# Mutating a minibinder against stage V sporulation protein AD

The target was stage V sporulation protein AD from Clostridia, possibly a single domain of it: MSKKLGRSTIEMENAPVIRASATVVGKKEGEGPLKEEFDLINNDTSFSQETWEKAESEMLREAVQTALQKASLNSSDVEFIFAGDLLNQCIGATYGLREFQIPFIGMYGACSTMAESLAMASIFVDNGLASNAVAVTSSHFCSAERQFRFPLEYGGQRPPTAQWTATASGAAIVGTEEVSGMNVYVRSVCMGTIQDLGITDANNMGAAMAPAAAWTIKTFLEDTKTKPSDYDLILTGDLGQVGRDLLLELLLKDNISISEQHDDCGLILYDRESQDVHAGGSGCGCSASVLCSQILRRMRAGELNEVLFMATGALMSPTSVQQGESIPGIAHLIHLSTRKGGN

The starting design was a 93-residue minibinder: GLNFDVKDDNAFQQFMQQLVNVFEYEISDVKDEKLKEKAYKEAGKIVKELYKLRGSEEFKKKAKERLDEFIEKYGDDLEDFEKHIKVLKKQHQ

Co-folded model of the target and the binder:
Amino acid sequence: MSKKLGRSTIEMENAPVIRASATVVGKKEGEGPLKEEFDLINNDTSFSQETWEKAESEMLREAVQTALQKASLNSSDVEFIFAGDLLNQCIGATYGLREFQIPFIGMYGACSTMAESLAMASIFVDNGLASNAVAVTSSHFCSAERQFRFPLEYGGQRPPTAQWTATASGAAIVGTEEVSGMNVYVRSVCMGTIQDLGITDANNMGAAMAPAAAWTIKTFLEDTKTKPSDYDLILTGDLGQVGRDLLLELLLKDNISISEQHDDCGLILYDRESQDVHAGGSGCGCSASVLCSQILRRMRAGELNEVLFMATGALMSPTSVQQGESIPGIAHLIHLSTRKGGN
Amino acid sequence: GLNFDVKDDNAFQQFMQQLVNVFEYEISDVKDEKLKEKAYKEAGKIVKELYKLRGSEEFKKKAKERLDEFIEKYGDDLEDFEKHIKVLKKQHQ
Repeated sequence: MSKKLGRSTIEMENAPVIRASATVVGKKEGEGPLKEEFDLINNDTSFSQETWEKAESEMLREAVQTALQKASLNSSDVEFIFAGDLLNQCIGATYGLREFQIPFIGMYGACSTMAESLAMASIFVDNGLASNAVAVTSSHFCSAERQFRFPLEYGGQRPPTAQWTATASGAAIVGTEEVSGMNVYVRSVCMGTIQDLGITDANNMGAAMAPAAAWTIKTFLEDTKTKPSDYDLILTGDLGQVGRDLLLELLLKDNISISEQHDDCGLILYDRESQDVHAGGSGCGCSASVLCSQILRRMRAGELNEVLFMATGALMSPTSVQQGESIPGIAHLIHLSTRKGGN
Repeated sequence: GLNFDVKDDNAFQQFMQQLVNVFEYEISDVKDEKLKEKAYKEAGKIVKELYKLRGSEEFKKKAKERLDEFIEKYGDDLEDFEKHIKVLKKQHQ
């Protein structure tokens, strides 16, 4: 059964495997560097739906449907869905997933949701509570309530620190049964703590999230007695350029250098010069779509063998931002490996 | 048309937030930098004007006028804007 290692790390004992993954993205994402990596690109940002929330629900539904098809599974073969989005009550996920009739557990960690979902799916599978569990999340630029502080009244574009909420969904099926070819296993997870350095600027979410990413990376390395050079990639979800720069600086204060291994899904998803995304991509769908497309493909191709995936989140609401409250950060880490592990 | 109660502050704020999102999403795709800058300026003026009409019976009329004017002026360069405004209107019926 899963076991505690050190402060916050949980090791998997029975080799949960990523059986399949799928991505469904919008037009802007499909025009970016990952255009050949996604399963479905919908150039209609409304996804043929009458509301933005329904558009997000349809995108998320399609991602789960596609992942199931890839694994040759029916919805009845899945014991749990762990899912969330950036909407109240995870309503995008709720409406998109109700048709599957699978036990649903809503995850509410802002942009960290994909890591929350993967962690829970992996623990349930590792402990014999599921043979297959789905982790899925989404975001949609036009439905995202957390993006209300756009500075249009100044007659200008978004500030250089701002990030762009991805219109994307990524789904992964974690299970007990291996697939043909190279398998990708969840070896361990490290659940983060809430970190708050007093950032109040909703247009600088990368700075709010970087301390949480630093805490989780440091804690994981200490718990596992490993160093950055033991990993091919240390991947954050949506820090963007500003958050990446701060993360690297914070870790150097603790004599930890990750500059050779680090990348960020917000910096991978878009061409920052041509797509007007300033500091980079953000949103639940940012990390999920990059992970479930390019990163897992590269792992299955043997190009990456040891990956730390860490979805990051800025924990805020329209109300807390309007009240001038600080924006806490959170980051959860998933250790993905092409090696089965265990004793 | 818009059918929400203009005195319902929650409905007003939701509409305005979504309108800003539609403006930002559509204008960000404009490749002509001069046109993009002009569209952002005009969108900003519309948002500012509509916020001043918070709770006013004139809000719905002015919103329709300014959005129709924006569509007329920029619609050829923002092909999906009118469609996305229709989605926004249905969301707030």

Binder helix 1 lay across target Trp52, Phe141, Arg158 and Trp164. Helix 2 reached the target loops bearing Leu152 and Asp276, and helix 4 met the target's Asp44 to Glu53 stretch.

All structures and effects on binding here were computed by a predictive model, not measured. Each round mutated the baseline, the best design up to that point.

## Round 1: Q18T and Y25W

Binder Gln18 only grazed the target near Trp52. Tyr25 hydrogen-bonded to target Thr45 and packed against Phe141, Cys142 and Trp164. With Q18T and Y25W, the binder was predicted to be a weaker hit than the baseline. Thr18 settled on target Trp52, but Trp25 lost the hydrogen bond. The missing hydroxyl may have mattered, though neither mutation was tested alone.

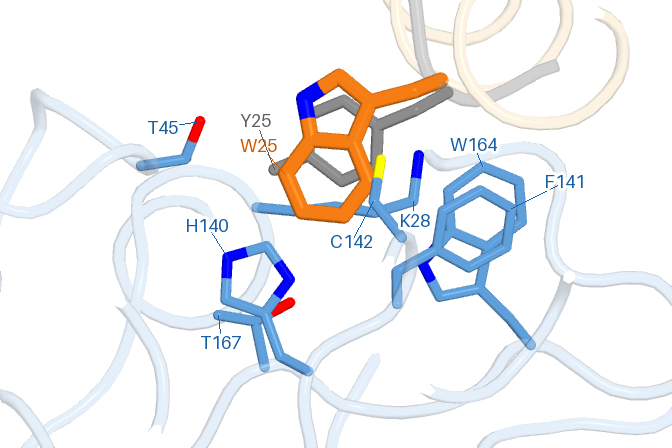
Y25W near target Thr45, Phe141 and Trp164, with the old side chain gray, the new one orange and target residues blue. Each close-up shows one of several predicted models, with close polar atoms joined by dashes; some don't hold up in repeat predictions, and the text doesn't count them.

## Round 2: K36L

Binder Lys36 formed a salt bridge with target Asp276. K36L likely made a far poorer binder. No reliable pose emerged, so although leucine cannot pair with a carboxylate, the cause remained uncertain.

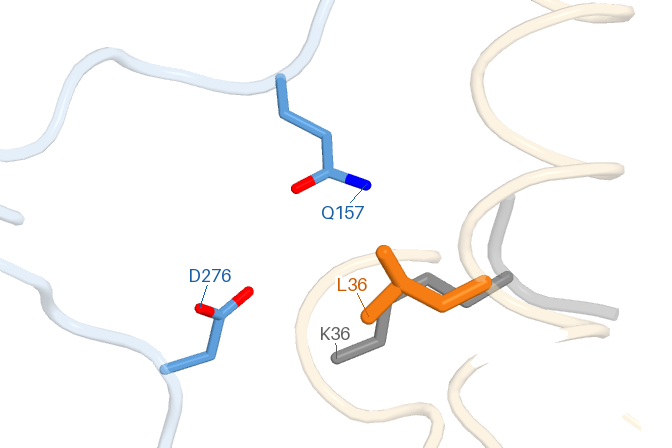
K36L with target Gln157 and Asp276.

## Round 3: E24Q and G44P

Binder Glu24 packed against target Phe141 and formed a salt bridge with Arg158, while Gly44 brushed Leu152 and Glu153. E24Q with G44P likely left complex formation unaffected, and the baseline stayed. Gln24 hydrogen-bonded to the backbone of target Gly156, and Pro44 rested on Tyr154 to Gly156. These gains may have offset the lost salt bridges of binder residues 24 and 36.

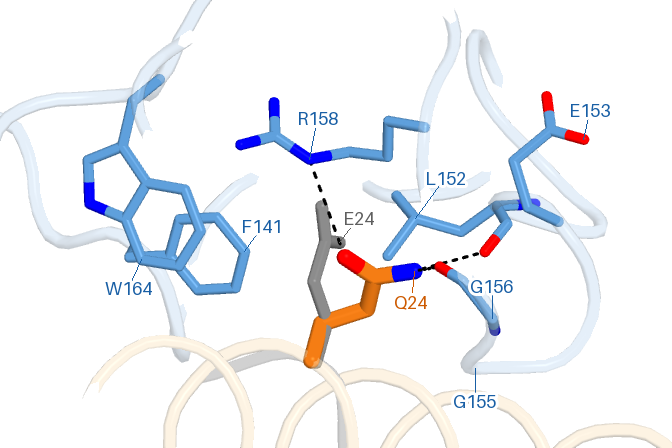
E24Q with target Phe141, Gly156 and Arg158.

## Round 4: E24R and K90A

Binder Glu24 paired with target Arg158, and Lys90 lay against target Glu50. E24R with K90A was computed to be worse than the baseline. The model could not place the binder with confidence. Repulsion between Arg24 and target Arg158 was plausible, but K90A could also have contributed.

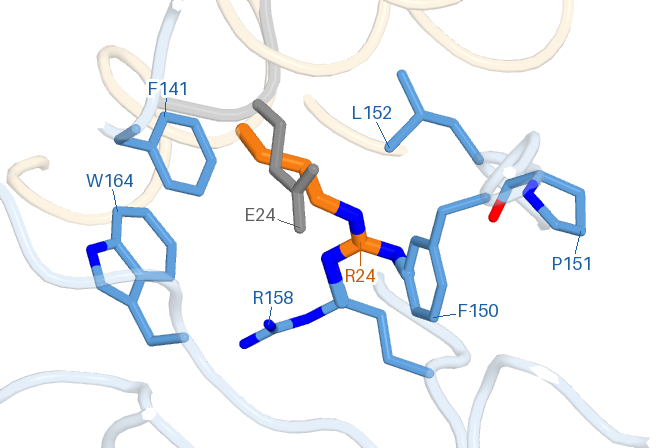
E24R with target Phe141, Arg158 and Trp164.

## Round 5: S28Q

Binder Ser28 sat against target Trp164 and Asp276. If tested, S28Q would be expected to fall behind the baseline. Gln28 added a hydrogen bond to the backbone of target Asp276, but binder Gln17 and Glu24 lost packing on target Glu145 and Phe141, respectively. The longer side chain may have nudged helix 1 out of place.

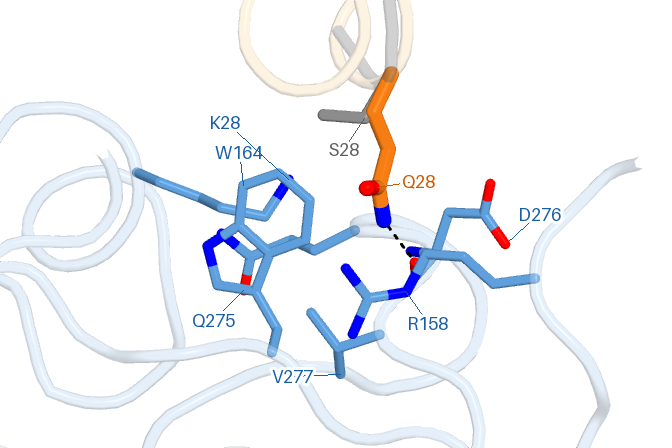
S28Q with target Lys28, Trp164 and Asp276.

## Round 6: E24W

Binder Glu24 touched target Phe141 and Arg158. With E24W, the binder was a stronger predicted hit and became the baseline. Trp24 kept both neighbors, reached target Arg149 and Gln157, and hydrogen-bonded to the Gly156 backbone. Its broad ring probably suited these aromatic and arginine side chains better than a carboxylate did. Binder Lys36 lost its salt bridge here too, so that bridge alone could hardly explain round 2.

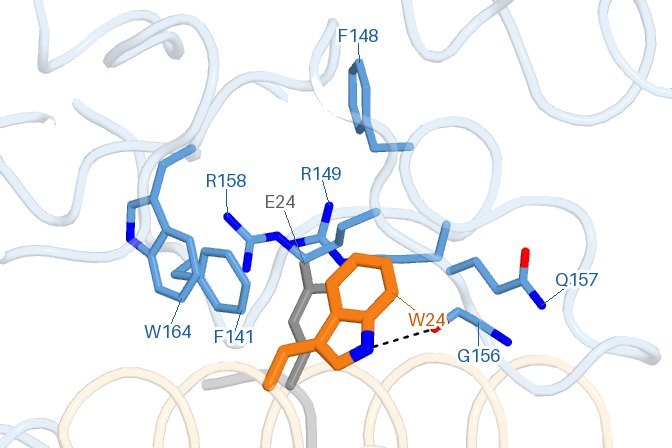
E24W with target Phe141, Arg149, Gly156 and Arg158.

## Round 7: S28Y, D29N and K90L

In the new baseline, binder Ser28 hydrogen-bonded to target Lys28 and packed against Trp164 and Asp276. Binder Asp29 paired with target Lys27, and Lys90 touched target Glu50. S28Y, D29N and K90L together likely gave a much poorer binder, with no dependable pose. Crowding at binder position 28 would agree with round 5, but the mutations were not separated.

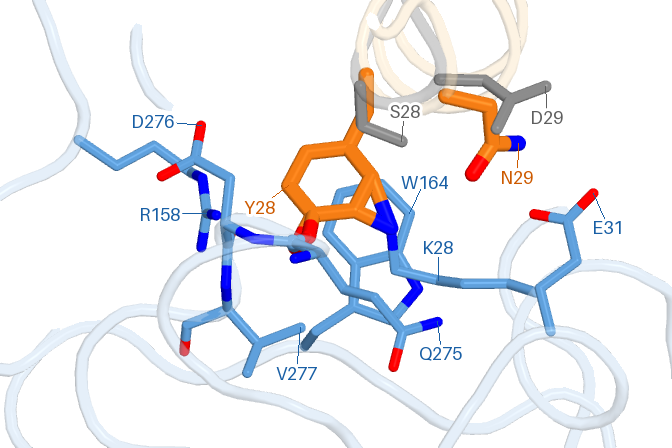
S28Y and D29N with target Lys28, Glu31, Trp164 and Asp276.

## Round 8: V22I

Binder Val22 packed against target Trp52. V22I was predicted to strongly disfavor complex formation. No trustworthy pose showed why. Isoleucine is only one carbon larger, so the fit against this ring may have been very tight.

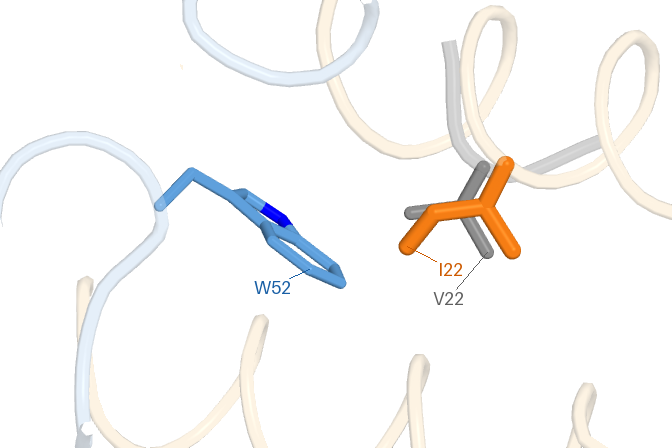
V22I with target Trp52.

## Round 9: H84S

Binder His84 lay against target Thr45 and Trp52. The prediction for H84S was worse than for the baseline. Ser84 kept only the Trp52 contact, and binder Gln18, Asn21 and Tyr40 lost hydrogen bonds. The histidine's bulk may have helped seat the whole binder.

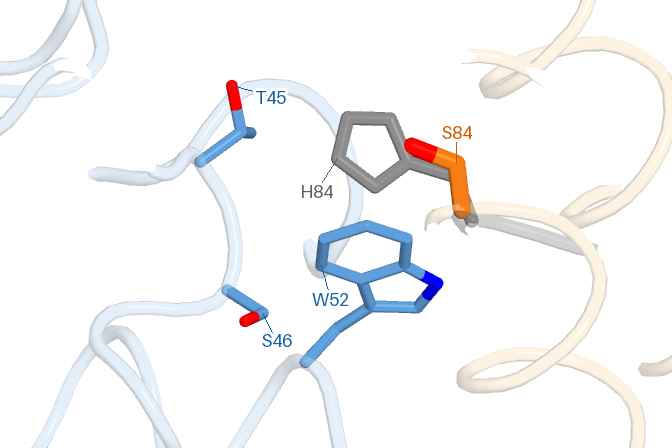
H84S with target Thr45, Ser46 and Trp52.

## Round 10: V6L, Q17G and D29F

Binder Val6 had no lasting target contact, and Gln17 hydrogen-bonded to the backbone of target Ala144 and Arg146. Binder Asp29 paired with target Lys27 but sat near the like-charged Glu31. In a test, V6L with Q17G and D29F should come out ahead, and this design became the baseline.

Neither Leu6 nor Gly17 held a steady contact, whereas Phe29 spread over target Lys27, Lys28 and Glu31. Binder Val47 and Tyr51 also gained target Tyr154. Covering the carbon stems of charged side chains while removing a repulsion may have helped, but D29F was never isolated.

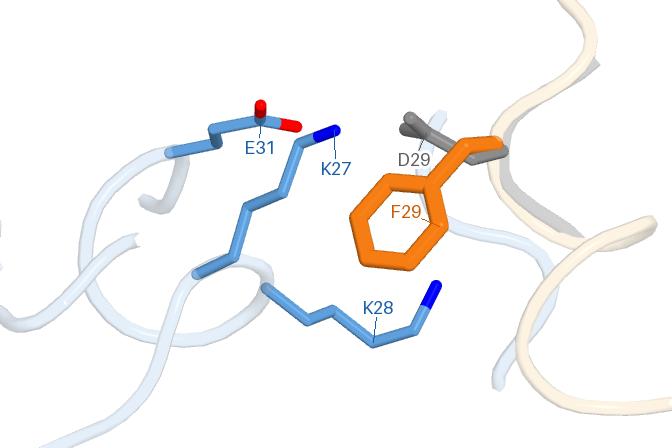
D29F with target Lys27, Lys28 and Glu31.

## Round 11: V20M and F29M

Binder Val20 made no consistent contact, while Phe29 covered target Lys27, Lys28 and Glu31. The binder with V20M and F29M was modelled as a far weaker hit. Met20 merely skimmed target Leu152, Met29 lost Glu31, and binder Asn21 let go of target Cys142. A flexible chain may have replaced the flat ring poorly, though either mutation could have been responsible.

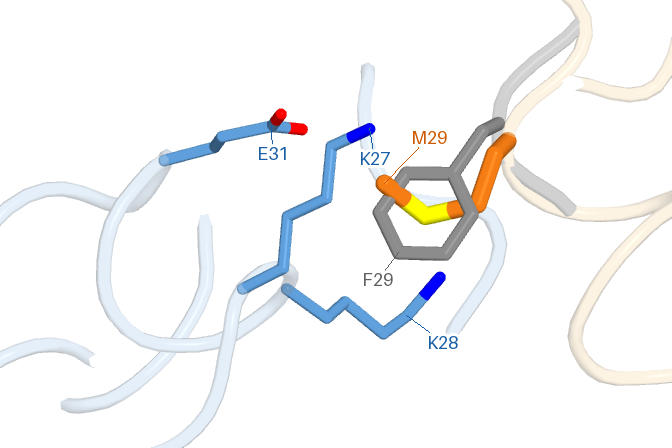
F29M with target Lys27, Lys28 and Glu31.

## Round 12: V87M and K89L

Binder Val87 packed against target Thr51 and Trp52, and Lys89 had no regular partner. V87M with K89L likely made a better binder, and both were carried forward. Met87 extended to target Ser46 and Glu50, while Leu89 made no steady contact. Binder Lys36 regained target Asp276 and Tyr40 hydrogen-bonded to target Arg158, although Lys90 lost target Glu50. Methionine's reach was a plausible explanation, but an indirect effect of Leu89 remained possible.

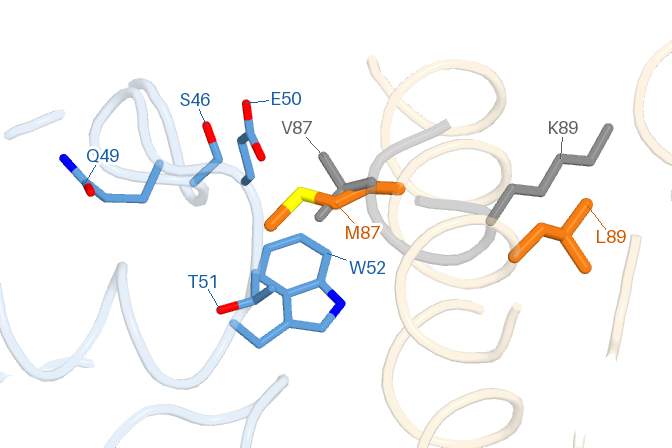
V87M and K89L, with target Ser46, Glu50, Thr51 and Trp52.

## Round 13: M16F and N21S

Binder Met16 scarcely reached target Leu152. Binder Asn21 hydrogen-bonded to target Arg149 and the backbone of Phe141, Cys142 and Ala144. M16F with N21S likely disfavored complex formation. Phe16 found no stable partner, and Ser21 lost these bonds, probably because serine was too short and lacked an amide.

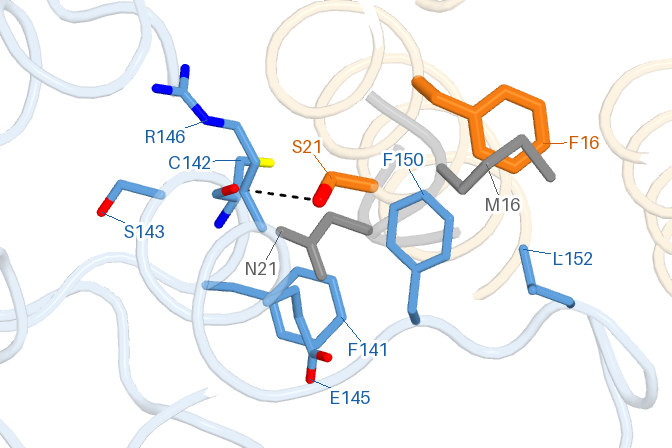
N21S and M16F with target Phe141, Cys142 and Leu152.

## Round 14: N21S and E79I

Binder Asn21 held those same hydrogen bonds, and Glu79, in a loop, formed a salt bridge with target Lys27. N21S with E79I was computed to be worse than the baseline. Ser21 retained only packing on target Phe141, and Ile79 hardly met Lys27. Two setbacks sharing N21S pointed to the asparagine, without proving its role.

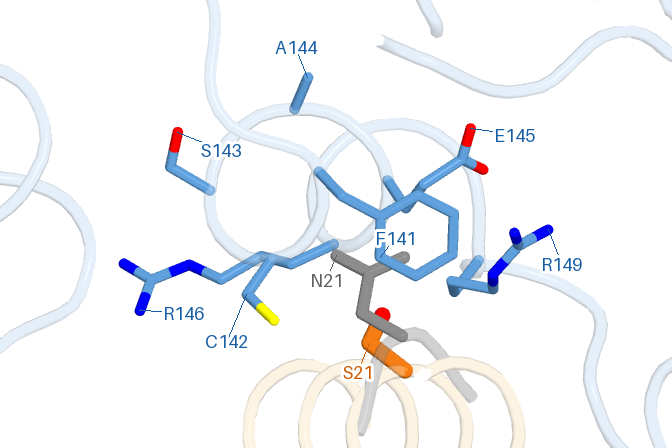
N21S with target Phe141, Cys142, Ala144 and Arg149.

## Round 15: M16F, V22I and E57K

Binder Met16 grazed target Leu152, Val22 rested on target Trp52, and Glu57 had no persistent contact. If tested, M16F with V22I and E57K would be expected to finish far behind the baseline. Phe16 packed against target Leu152 and Lys57 stayed free, but Ile22 nearly lost target Trp52. V22I was the likeliest cause, given its effect alone in round 8.

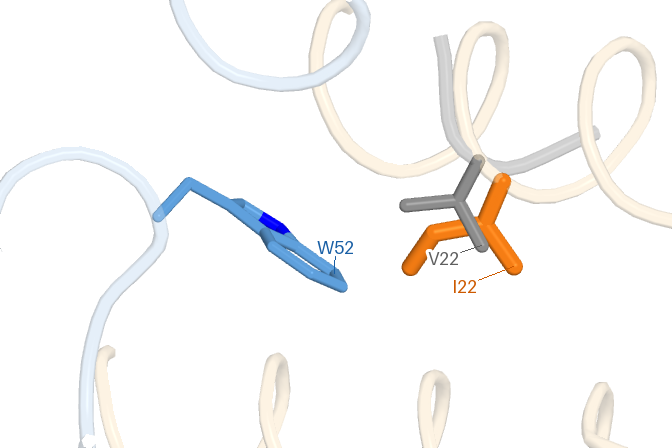
V22I beside target Trp52.

## The final design

The best design came from round 12 and carried V6L, Q17G, E24W, D29F, V87M and K89L: GLNFDLKDDNAFQQFMGQLVNVFWYEISFVKDEKLKEKAYKEAGKIVKELYKLRGSEEFKKKAKERLDEFIEKYGDDLEDFEKHIKMLLKQHQ

Its interface was modelled with confidence, and it was predicted to bind far better than the start.

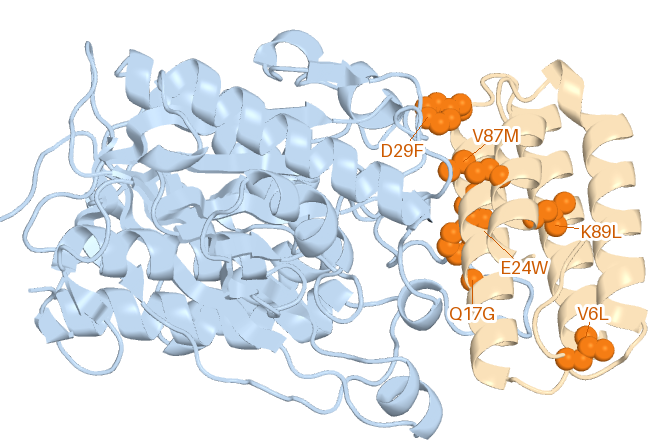
The final complex, with the target pale blue, the binder pale orange and side chains that differ from the start as orange spheres.

## What the target wants

Binder helix 1 carried much of the interface. Single mutations gave the clearest evidence: the predictions favored tryptophan at position 24 against target Phe141, Arg149 and Arg158, valine at 22 against target Trp52, and a small serine at 28 beside target Trp164. Elsewhere, they favored keeping Lys36 near target Asp276 and His84 by target Trp52.

Combined mutations gave less certain support to binder Asn21 for bonding to the target backbone, Tyr25 for its hydroxyl at target Thr45, an aromatic ring at 29 over target Lys27, Lys28 and Glu31, and a long hydrophobic side chain at 87 along target Glu50 to Trp52.

The predictions argued against enlarging binder positions 22 or 28, placing leucine at 36 or serine at 84, and, more tentatively, shortening 21 or putting a positive charge at 24.